Biochemist: The target is the prefoldin alpha subunit from Thermoprotei: MSKESREEKVAISLGELVARANQLRDYLTILSSQIDTYTSHINELQVTLNTLKNIPDEDVEGLIVLDRLNSAFIPVSISGGWLKTVIVNIGRNYYMKTDREKAVEIINKRLEALRRILNNLRNQYQNMLNEYNTIQQILASIYSQQVQKSSGTQGS

The starting nanobody, numbered sequentially along its chain, is: QVQLVESGGGLVQAGGSLRLSCAASRSTFSILLMGWYRQAPGKQRELVADILILGSADYADSVKGRFTIARDNAKNTAYLQMNSLKPEDTAVYYCNAFYKDTGYQDLWGQGTQVTVSS

Folding the sequences together gives this model.
Amino acid sequence: MSKESREEKVAISLGELVARANQLRDYLTILSSQIDTYTSHINELQVTLNTLKNIPDEDVEGLIVLDRLNSAFIPVSISGGWLKTVIVNIGRNYYMKTDREKAVEIINKRLEALRRILNNLRNQYQNMLNEYNTIQQILASIYSQQVQKSSGTQGS
Amino acid sequence: QVQLVESGGGLVQAGGSLRLSCAASRSTFSILLMGWYRQAPGKQRELVADILILGSADYADSVKGRFTIARDNAKNTAYLQMNSLKPEDTAVYYCNAFYKDTGYQDLWGQGTQVTVSS
Repeated sequence: MSKESREEKVAISLGELVARANQLRDYLTILSSQIDTYTSHINELQVTLNTLKNIPDEDVEGLIVLDRLNSAFIPVSISGGWLKTVIVNIGRNYYMKTDREKAVEIINKRLEALRRILNNLRNQYQNMLNEYNTIQQILASIYSQQVQKSSGTQGS
Repeated sequence: QVQLVESGGGLVQAGGSLRLSCAASRSTFSILLMGWYRQAPGKQRELVADILILGSADYADSVKGRFTIARDNAKNTAYLQMNSLKPEDTAVYYCNAFYKDTGYQDLWGQGTQVTVSS
């Protein structure tokens, strides 16, 4: 094959690699956002689960915050009977009044489903990141060869 | 740079227990997941267990009920309690941390041999 044919093949391959790397970068951005979203949801459910497990089954005095900035609080009392009157979201805008043990079970099942999704997203992220890094190494090697060819031509 | 320090492996007879430990050397970044993967000779590396910062844990089906993962965020350390060990659990166990810097990154420990004799 002629020198021009090999250089044309390198230019076509280079263009395809750059295009794939750009595509992978876009996918990684989307996956990162999805991982963030599911992680936030799982963490919120875990807080709910921990709270349900750790509130005593006796009368409790406390404060309720009115916003996420802790701008104001209202004193509250929670009756020890709350263990039988937990209201839990069971999906599709349906709520169930139930006991603590059932509420914990429902939340655990939701957590398990969300953890499977998160694990899947993480695996996709890892695979695409590995491919992206491999392409970047190939591009760096091609650039080094182009610099060597240019330096040798100029020296002659 | 975050480094993982692993400990706790070794040789144990079937039915015995081991506890693996993995500490991250720096805590300047939020570590999303800590956990263990394992790899037996001739097999692919597989997830054993991992745990999110607020305690949500996931387990491989083959270890559910026998292994327990826990996390001490103050020490940036994860623990894997391995009970009722079987010869099939023999593998190199790799600590893993999944964290976000500019993007998500994986950090791997050097691996700890766990050998379960019959």

Structural biologist: All structures and binding effects here come from computation, not measurement.

Biochemist: What happens with S56Y in CDR2 and N96G in CDR3?

Structural biologist: The pair ranks far lower. S56 hydrogen-bonds to target Q46 and R115, and N96 to target R122. The mutant cannot be placed reliably, so its contacts offer no explanation, and the starting design remains the incumbent.

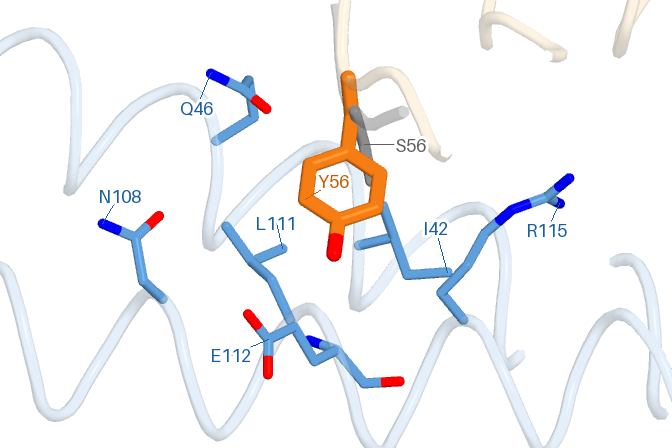
S56Y near target Q46 and R115, with the old side chain gray, the new one orange and target residues blue. Here and below, any dashes link polar atoms that lie close in one sampled model; the text goes by what most predictions agree on, which may be fewer bonds.

Biochemist: And L33I in CDR1 with L54Q in CDR2?

Structural biologist: Predicted binding is improved, making this the incumbent. Q54 keeps leucine's packing against target N43 and Q46, reaches V47 and adds a backbone hydrogen bond to N50. Glutamine plausibly suits this largely polar stretch of helix. I33 only grazes target R122, where leucine rests against it, though neither mutation is tested alone.

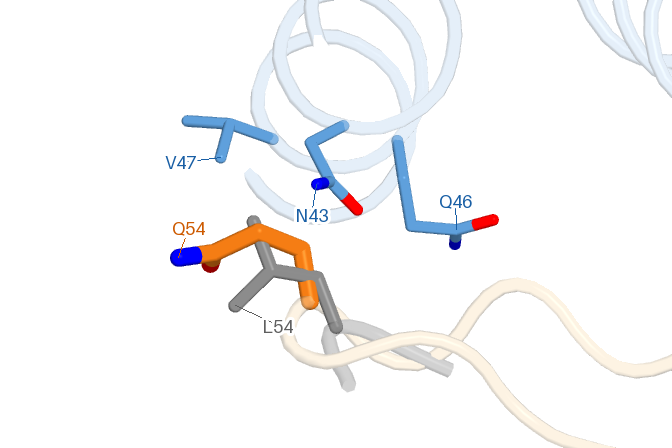
L54Q beside target N43, Q46 and V47.

Biochemist: How about I33Y with S56I?

Structural biologist: That comes out behind in the prediction. Y33 gains packing against target L118, N119 and R122 and hydrogen-bonds to N119. But I56 has no hydroxyl and loses serine's contacts with target Q46, while binder Q54 slips off Q46 and V47. Those losses may outweigh the gains.

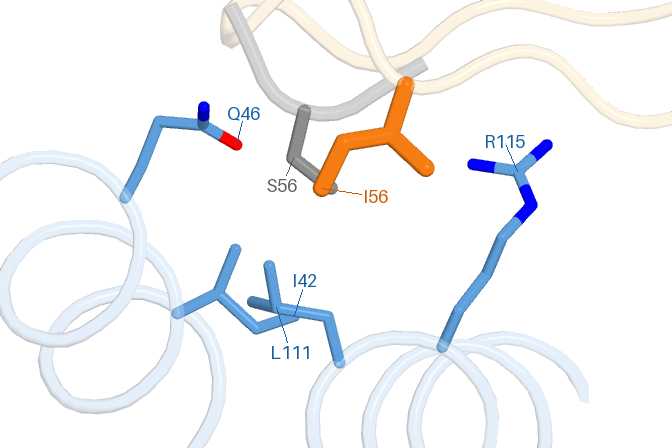
S56I among target I42, Q46 and R115.

Biochemist: What if S56G accompanies F98L in CDR3?

Structural biologist: It is predicted to bind much more weakly. Glycine gives up serine's hydrogen bonds to target Q46 and R115. L98 still meets target R122 but misses I35, which the larger phenylalanine reaches. Both halves of the interface thin out.

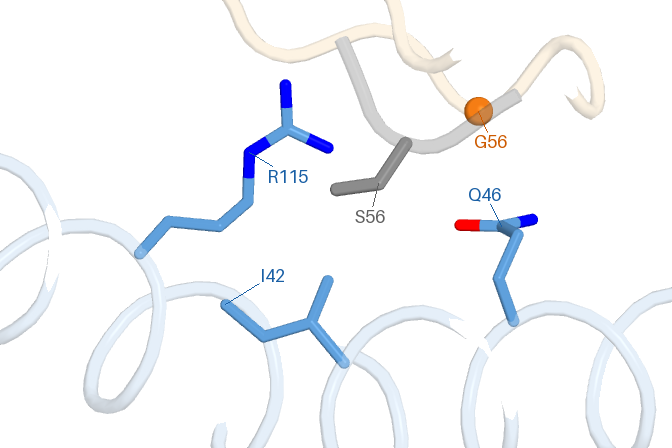
S56G with target I42, Q46 and R115.

Biochemist: What do G55I in CDR2 and N96D do?

Structural biologist: They are computed to be strongly unfavorable, and no dependable bound structure emerges. In the incumbent, G55 only brushes target Q46, and N96 hydrogen-bonds to target R122. Glycine may allow a loop shape that branched isoleucine resists, but that is conjecture.

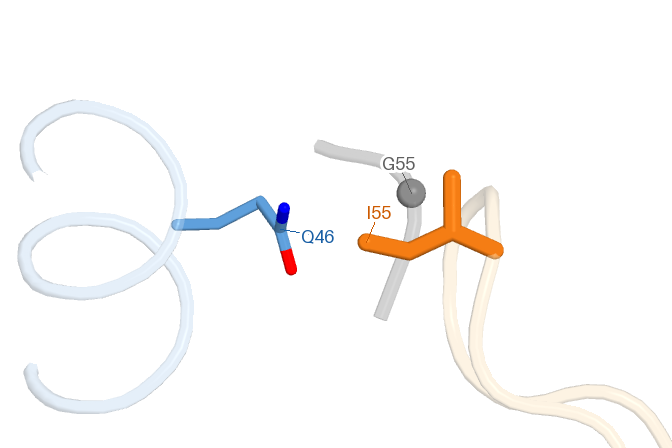
G55I next to target Q46.

Biochemist: Where does I33E with Y104H in CDR3 land?

Structural biologist: Far behind in the prediction. E33 gains a salt bridge to target R122, and H104 retains most of tyrosine's contacts with target S32, I35, D36 and Y125. Packing on D36 goes, as does binder L32's on target T39, but that hardly explains so large a drop.

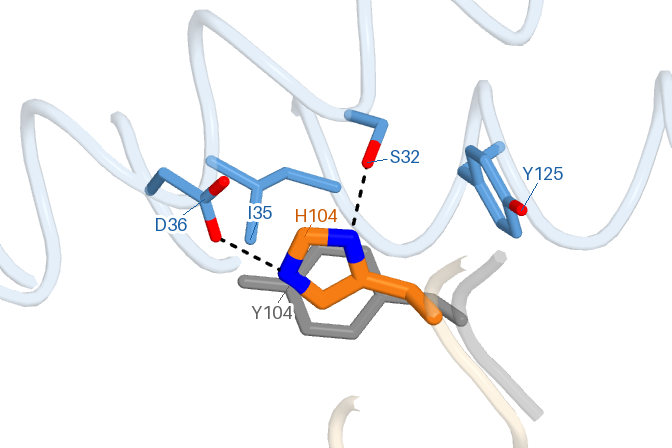
Y104H among target S32, I35, D36 and Y125.

Biochemist: And L52S in CDR2 with D106E in CDR3?

Structural biologist: Predicted binding is sharply reduced, with no trustworthy placement. The incumbent's L52 covers target I42 and L118, while D106 pairs with target R122 and hydrogen-bonds to Q126. Small, polar serine probably leaves that hydrophobic patch uncovered, though the longer acid could also contribute.

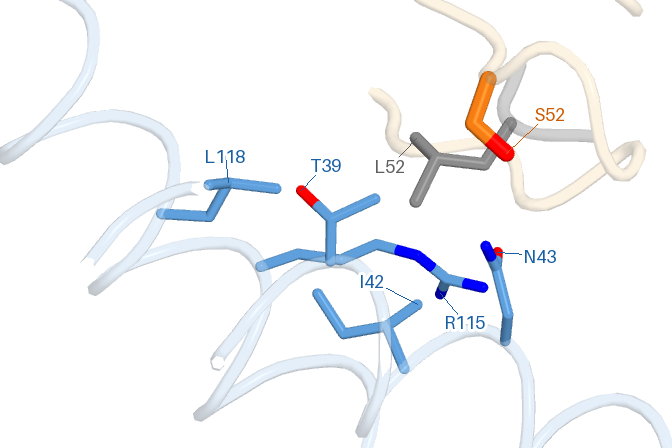
L52S facing target T39, I42 and L118.

Biochemist: How does N96D fare alongside G55T?

Structural biologist: It ranks much lower. D96 turns the hydrogen bond with target R122 into a salt bridge, and T55, like glycine, hardly meets the target. However, neighboring binder Q54 loses target Q46, V47 and N50, suggesting a disturbed CDR2 loop.

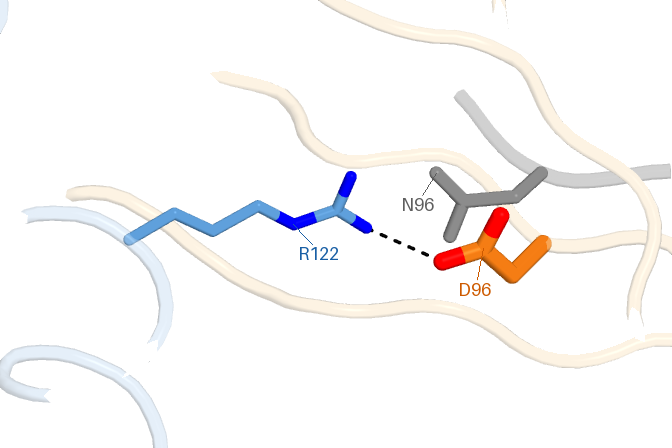
N96D with target R122.

Biochemist: What about L52M with S56N?

Structural biologist: This design is predicted to bind more tightly and becomes the incumbent. Long, flexible methionine keeps leucine's contacts with target I42 and L118 and extends to T39 and R115. N56 hydrogen-bonds to target Q46 and R115, as serine does, and adds packing against I42. Fuller coverage with polar bonds preserved may explain the pair's gain.

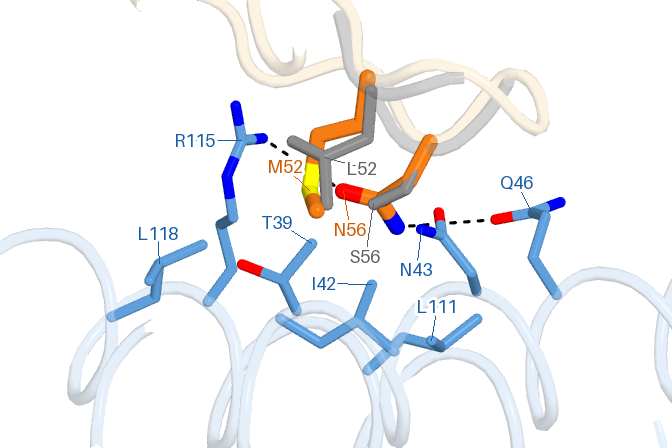
L52M and S56N among target T39, I42, Q46, R115 and L118.

Biochemist: And I53Q with D58E, both in CDR2?

Structural biologist: They come out ahead in the prediction and join the incumbent. Q53 hydrogen-bonds to target N43, which isoleucine scarcely reaches. E58 keeps aspartate's packing on target R115 and hydrogen bond to N119, and adds a salt bridge to R115, presumably through its extra length.

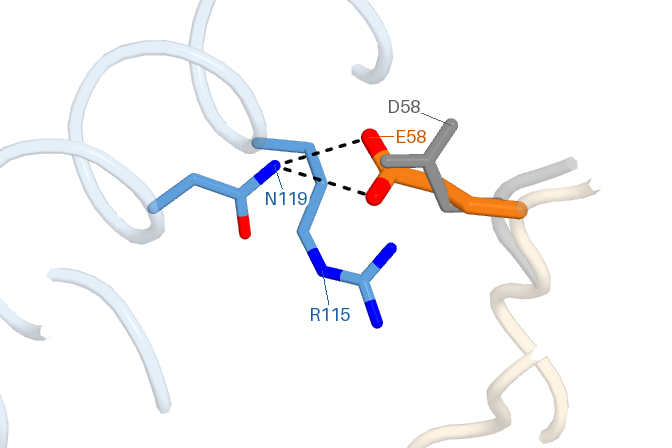
D58E beside target R115 and N119.

Biochemist: What follows from D50N in CDR2 with D106Y?

Structural biologist: The step is computed to be highly unfavorable, and the complex is too uncertain to inspect. It removes two acids, D50 pairing with target R115 and D106 with target R122. Losing both charges opposite an arginine-rich helix is a plausible cause.

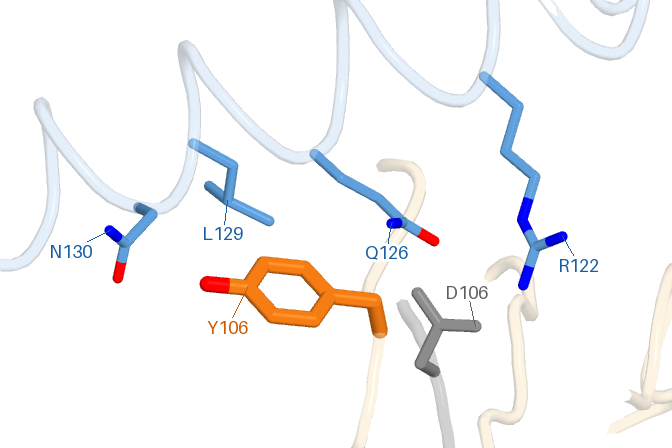
D106Y near target R122, Q126 and L129.

Biochemist: How do N56Q and F98Y compare?

Structural biologist: They rank far below the incumbent. Q56 loses asparagine's contacts with target I42 and Q46, making just a backbone hydrogen bond to R115. Y98 hydrogen-bonds to target T39 but leaves I35. Conservative swaps can apparently still spoil a close fit.

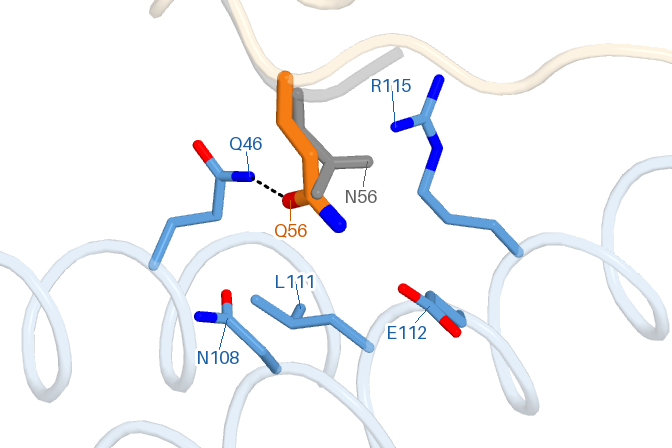
N56Q near target Q46 and R115, with the old binder laid onto the new pose.

Biochemist: And F98W with Y104V?

Structural biologist: Predicted binding is essentially unchanged, so the incumbent stays. W98 keeps target I35 and R122 and spreads onto Y125 and Q126, while the smaller V104 gives up Y125 and the hydrogen bond to D36. Target R122 trades bonds with binder N96 and D106 for one with D50. Gains and losses seem to cancel.

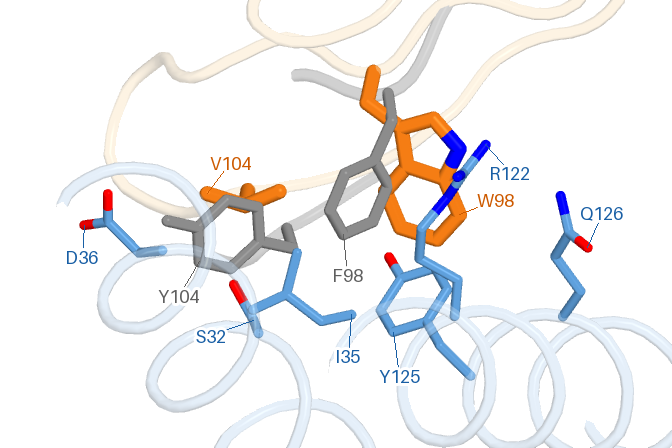
Y104V and F98W near target I35, D36, R122 and Y125, with the old binder laid onto the new pose.

Biochemist: What about E58D with D101T in CDR3?

Structural biologist: It ranks about level and is not kept. D58 holds the salt bridge to target R115 but loses packing there and the hydrogen bond to N119. Neither residue at binder position 101 touches the target consistently.

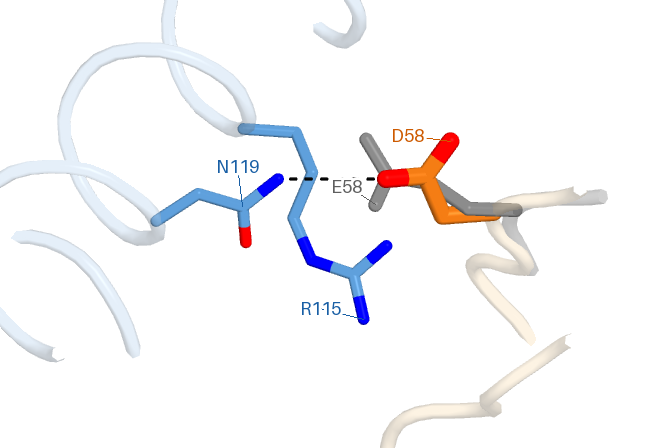
E58D with target R115 and N119.

Biochemist: And E58D with G103P in CDR3?

Structural biologist: That is predicted to bind far more weakly, in a different orientation. D58 leaves target R115 and merely skims R116. P103 lies against target N89, whereas glycine sits near Y125. Since E58D is tolerated in the previous step, suspicion falls on proline constraining the loop.

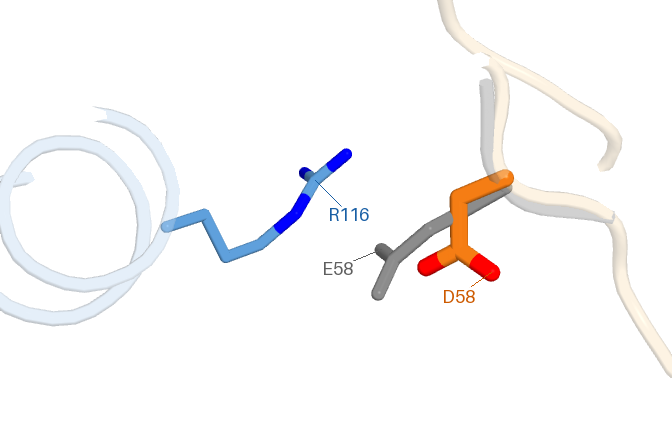
E58D near target R116, with the old binder laid onto the new pose.

Biochemist: What do F98L and Y104L do together?

Structural biologist: Predicted binding is greatly reduced. L98 again misses target I35. L104 keeps target S32, I35 and Y125 but loses both packing and hydrogen bonding with D36. Unlike the valine variant, this one has no tryptophan at 98 that might compensate.

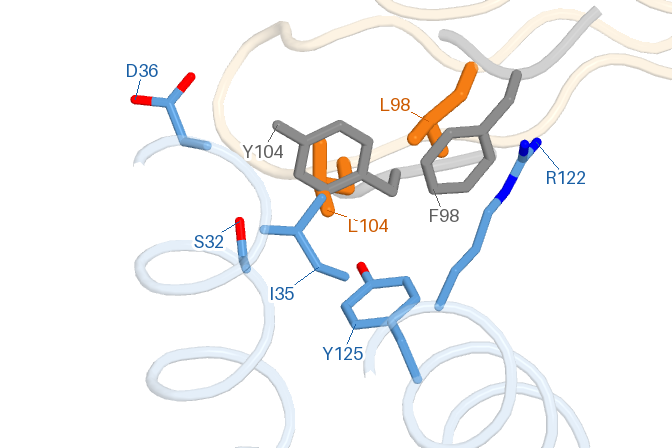
Y104L and F98L among target S32, I35, D36, R122 and Y125.

Biochemist: How about G55R with D106P?

Structural biologist: The pair ranks lower. P106 rests against target Q126 but cannot replace aspartate's hydrogen bond there or its salt bridge to R122. R55, like glycine, only skirts target Q46, and binder Q54 loses its backbone bond to target N50.

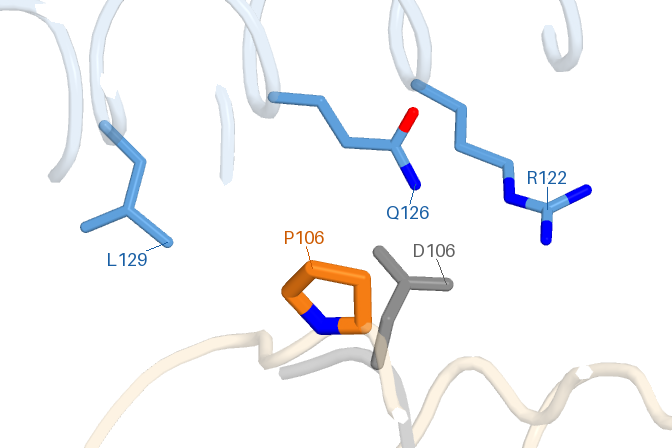
D106P beside target R122, Q126 and L129.

Biochemist: And G55L with E58W?

Structural biologist: They fall well behind in the prediction. W58 lies against target R115 without glutamate's salt bridge or its hydrogen bond to N119. L55 finds no stable partner, and binder Q53 and Q54 lose their hydrogen bonds to target N43, again hinting at a shifted loop.

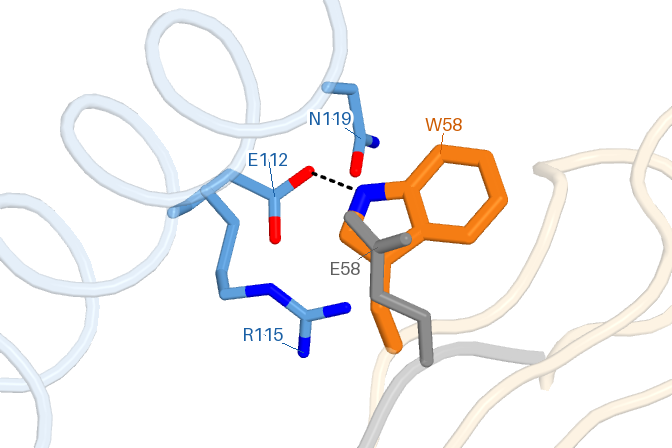
E58W near target E112, R115 and N119.

Biochemist: Which design is best overall?

Structural biologist: The incumbent carrying L33I, L52M, I53Q, L54Q, S56N and D58E. It ranks far higher than the start, with a confidently predicted interface: QVQLVESGGGLVQAGGSLRLSCAASRSTFSILIMGWYRQAPGKQRELVADIMQQGNAEYADSVKGRFTIARDNAKNTAYLQMNSLKPEDTAVYYCNAFYKDTGYQDLWGQGTQVTVSS

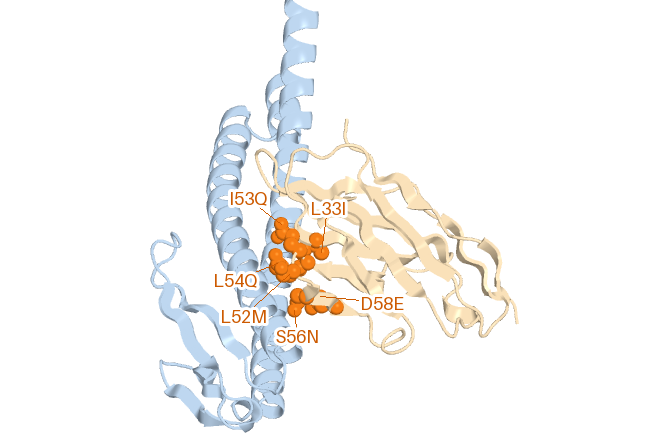
The whole final complex, with the target pale blue, the binder pale orange and side chains that differ from the start as orange spheres.

Biochemist: So what does this target want from a binder?

Structural biologist: The predictions favor a hydrophobic center with polar and acidic surroundings, though paired mutations leave individual contributions uncertain. In CDR2, that means methionine at 52 over target I42 and L118, glutamines at 53 and 54 along the target helix bearing N43, and a compact hydrogen-bonding residue at 56 for target Q46. Acids at binder positions 50, 58 and 106 meet target R115 and R122, with N96 also bonding to R122. In CDR3, the favored arrangement has a nonpolar aromatic at 98 reaching target I35, with Y104 and K100 engaging target D36.

The predictions discourage replacing the binder's glycines at 55 and 103, removing those acids, or shrinking both CDR3 aromatics together. They also caution against adding an acid at 33 or 96 just to gain a salt bridge, since the designs that do so rank much lower.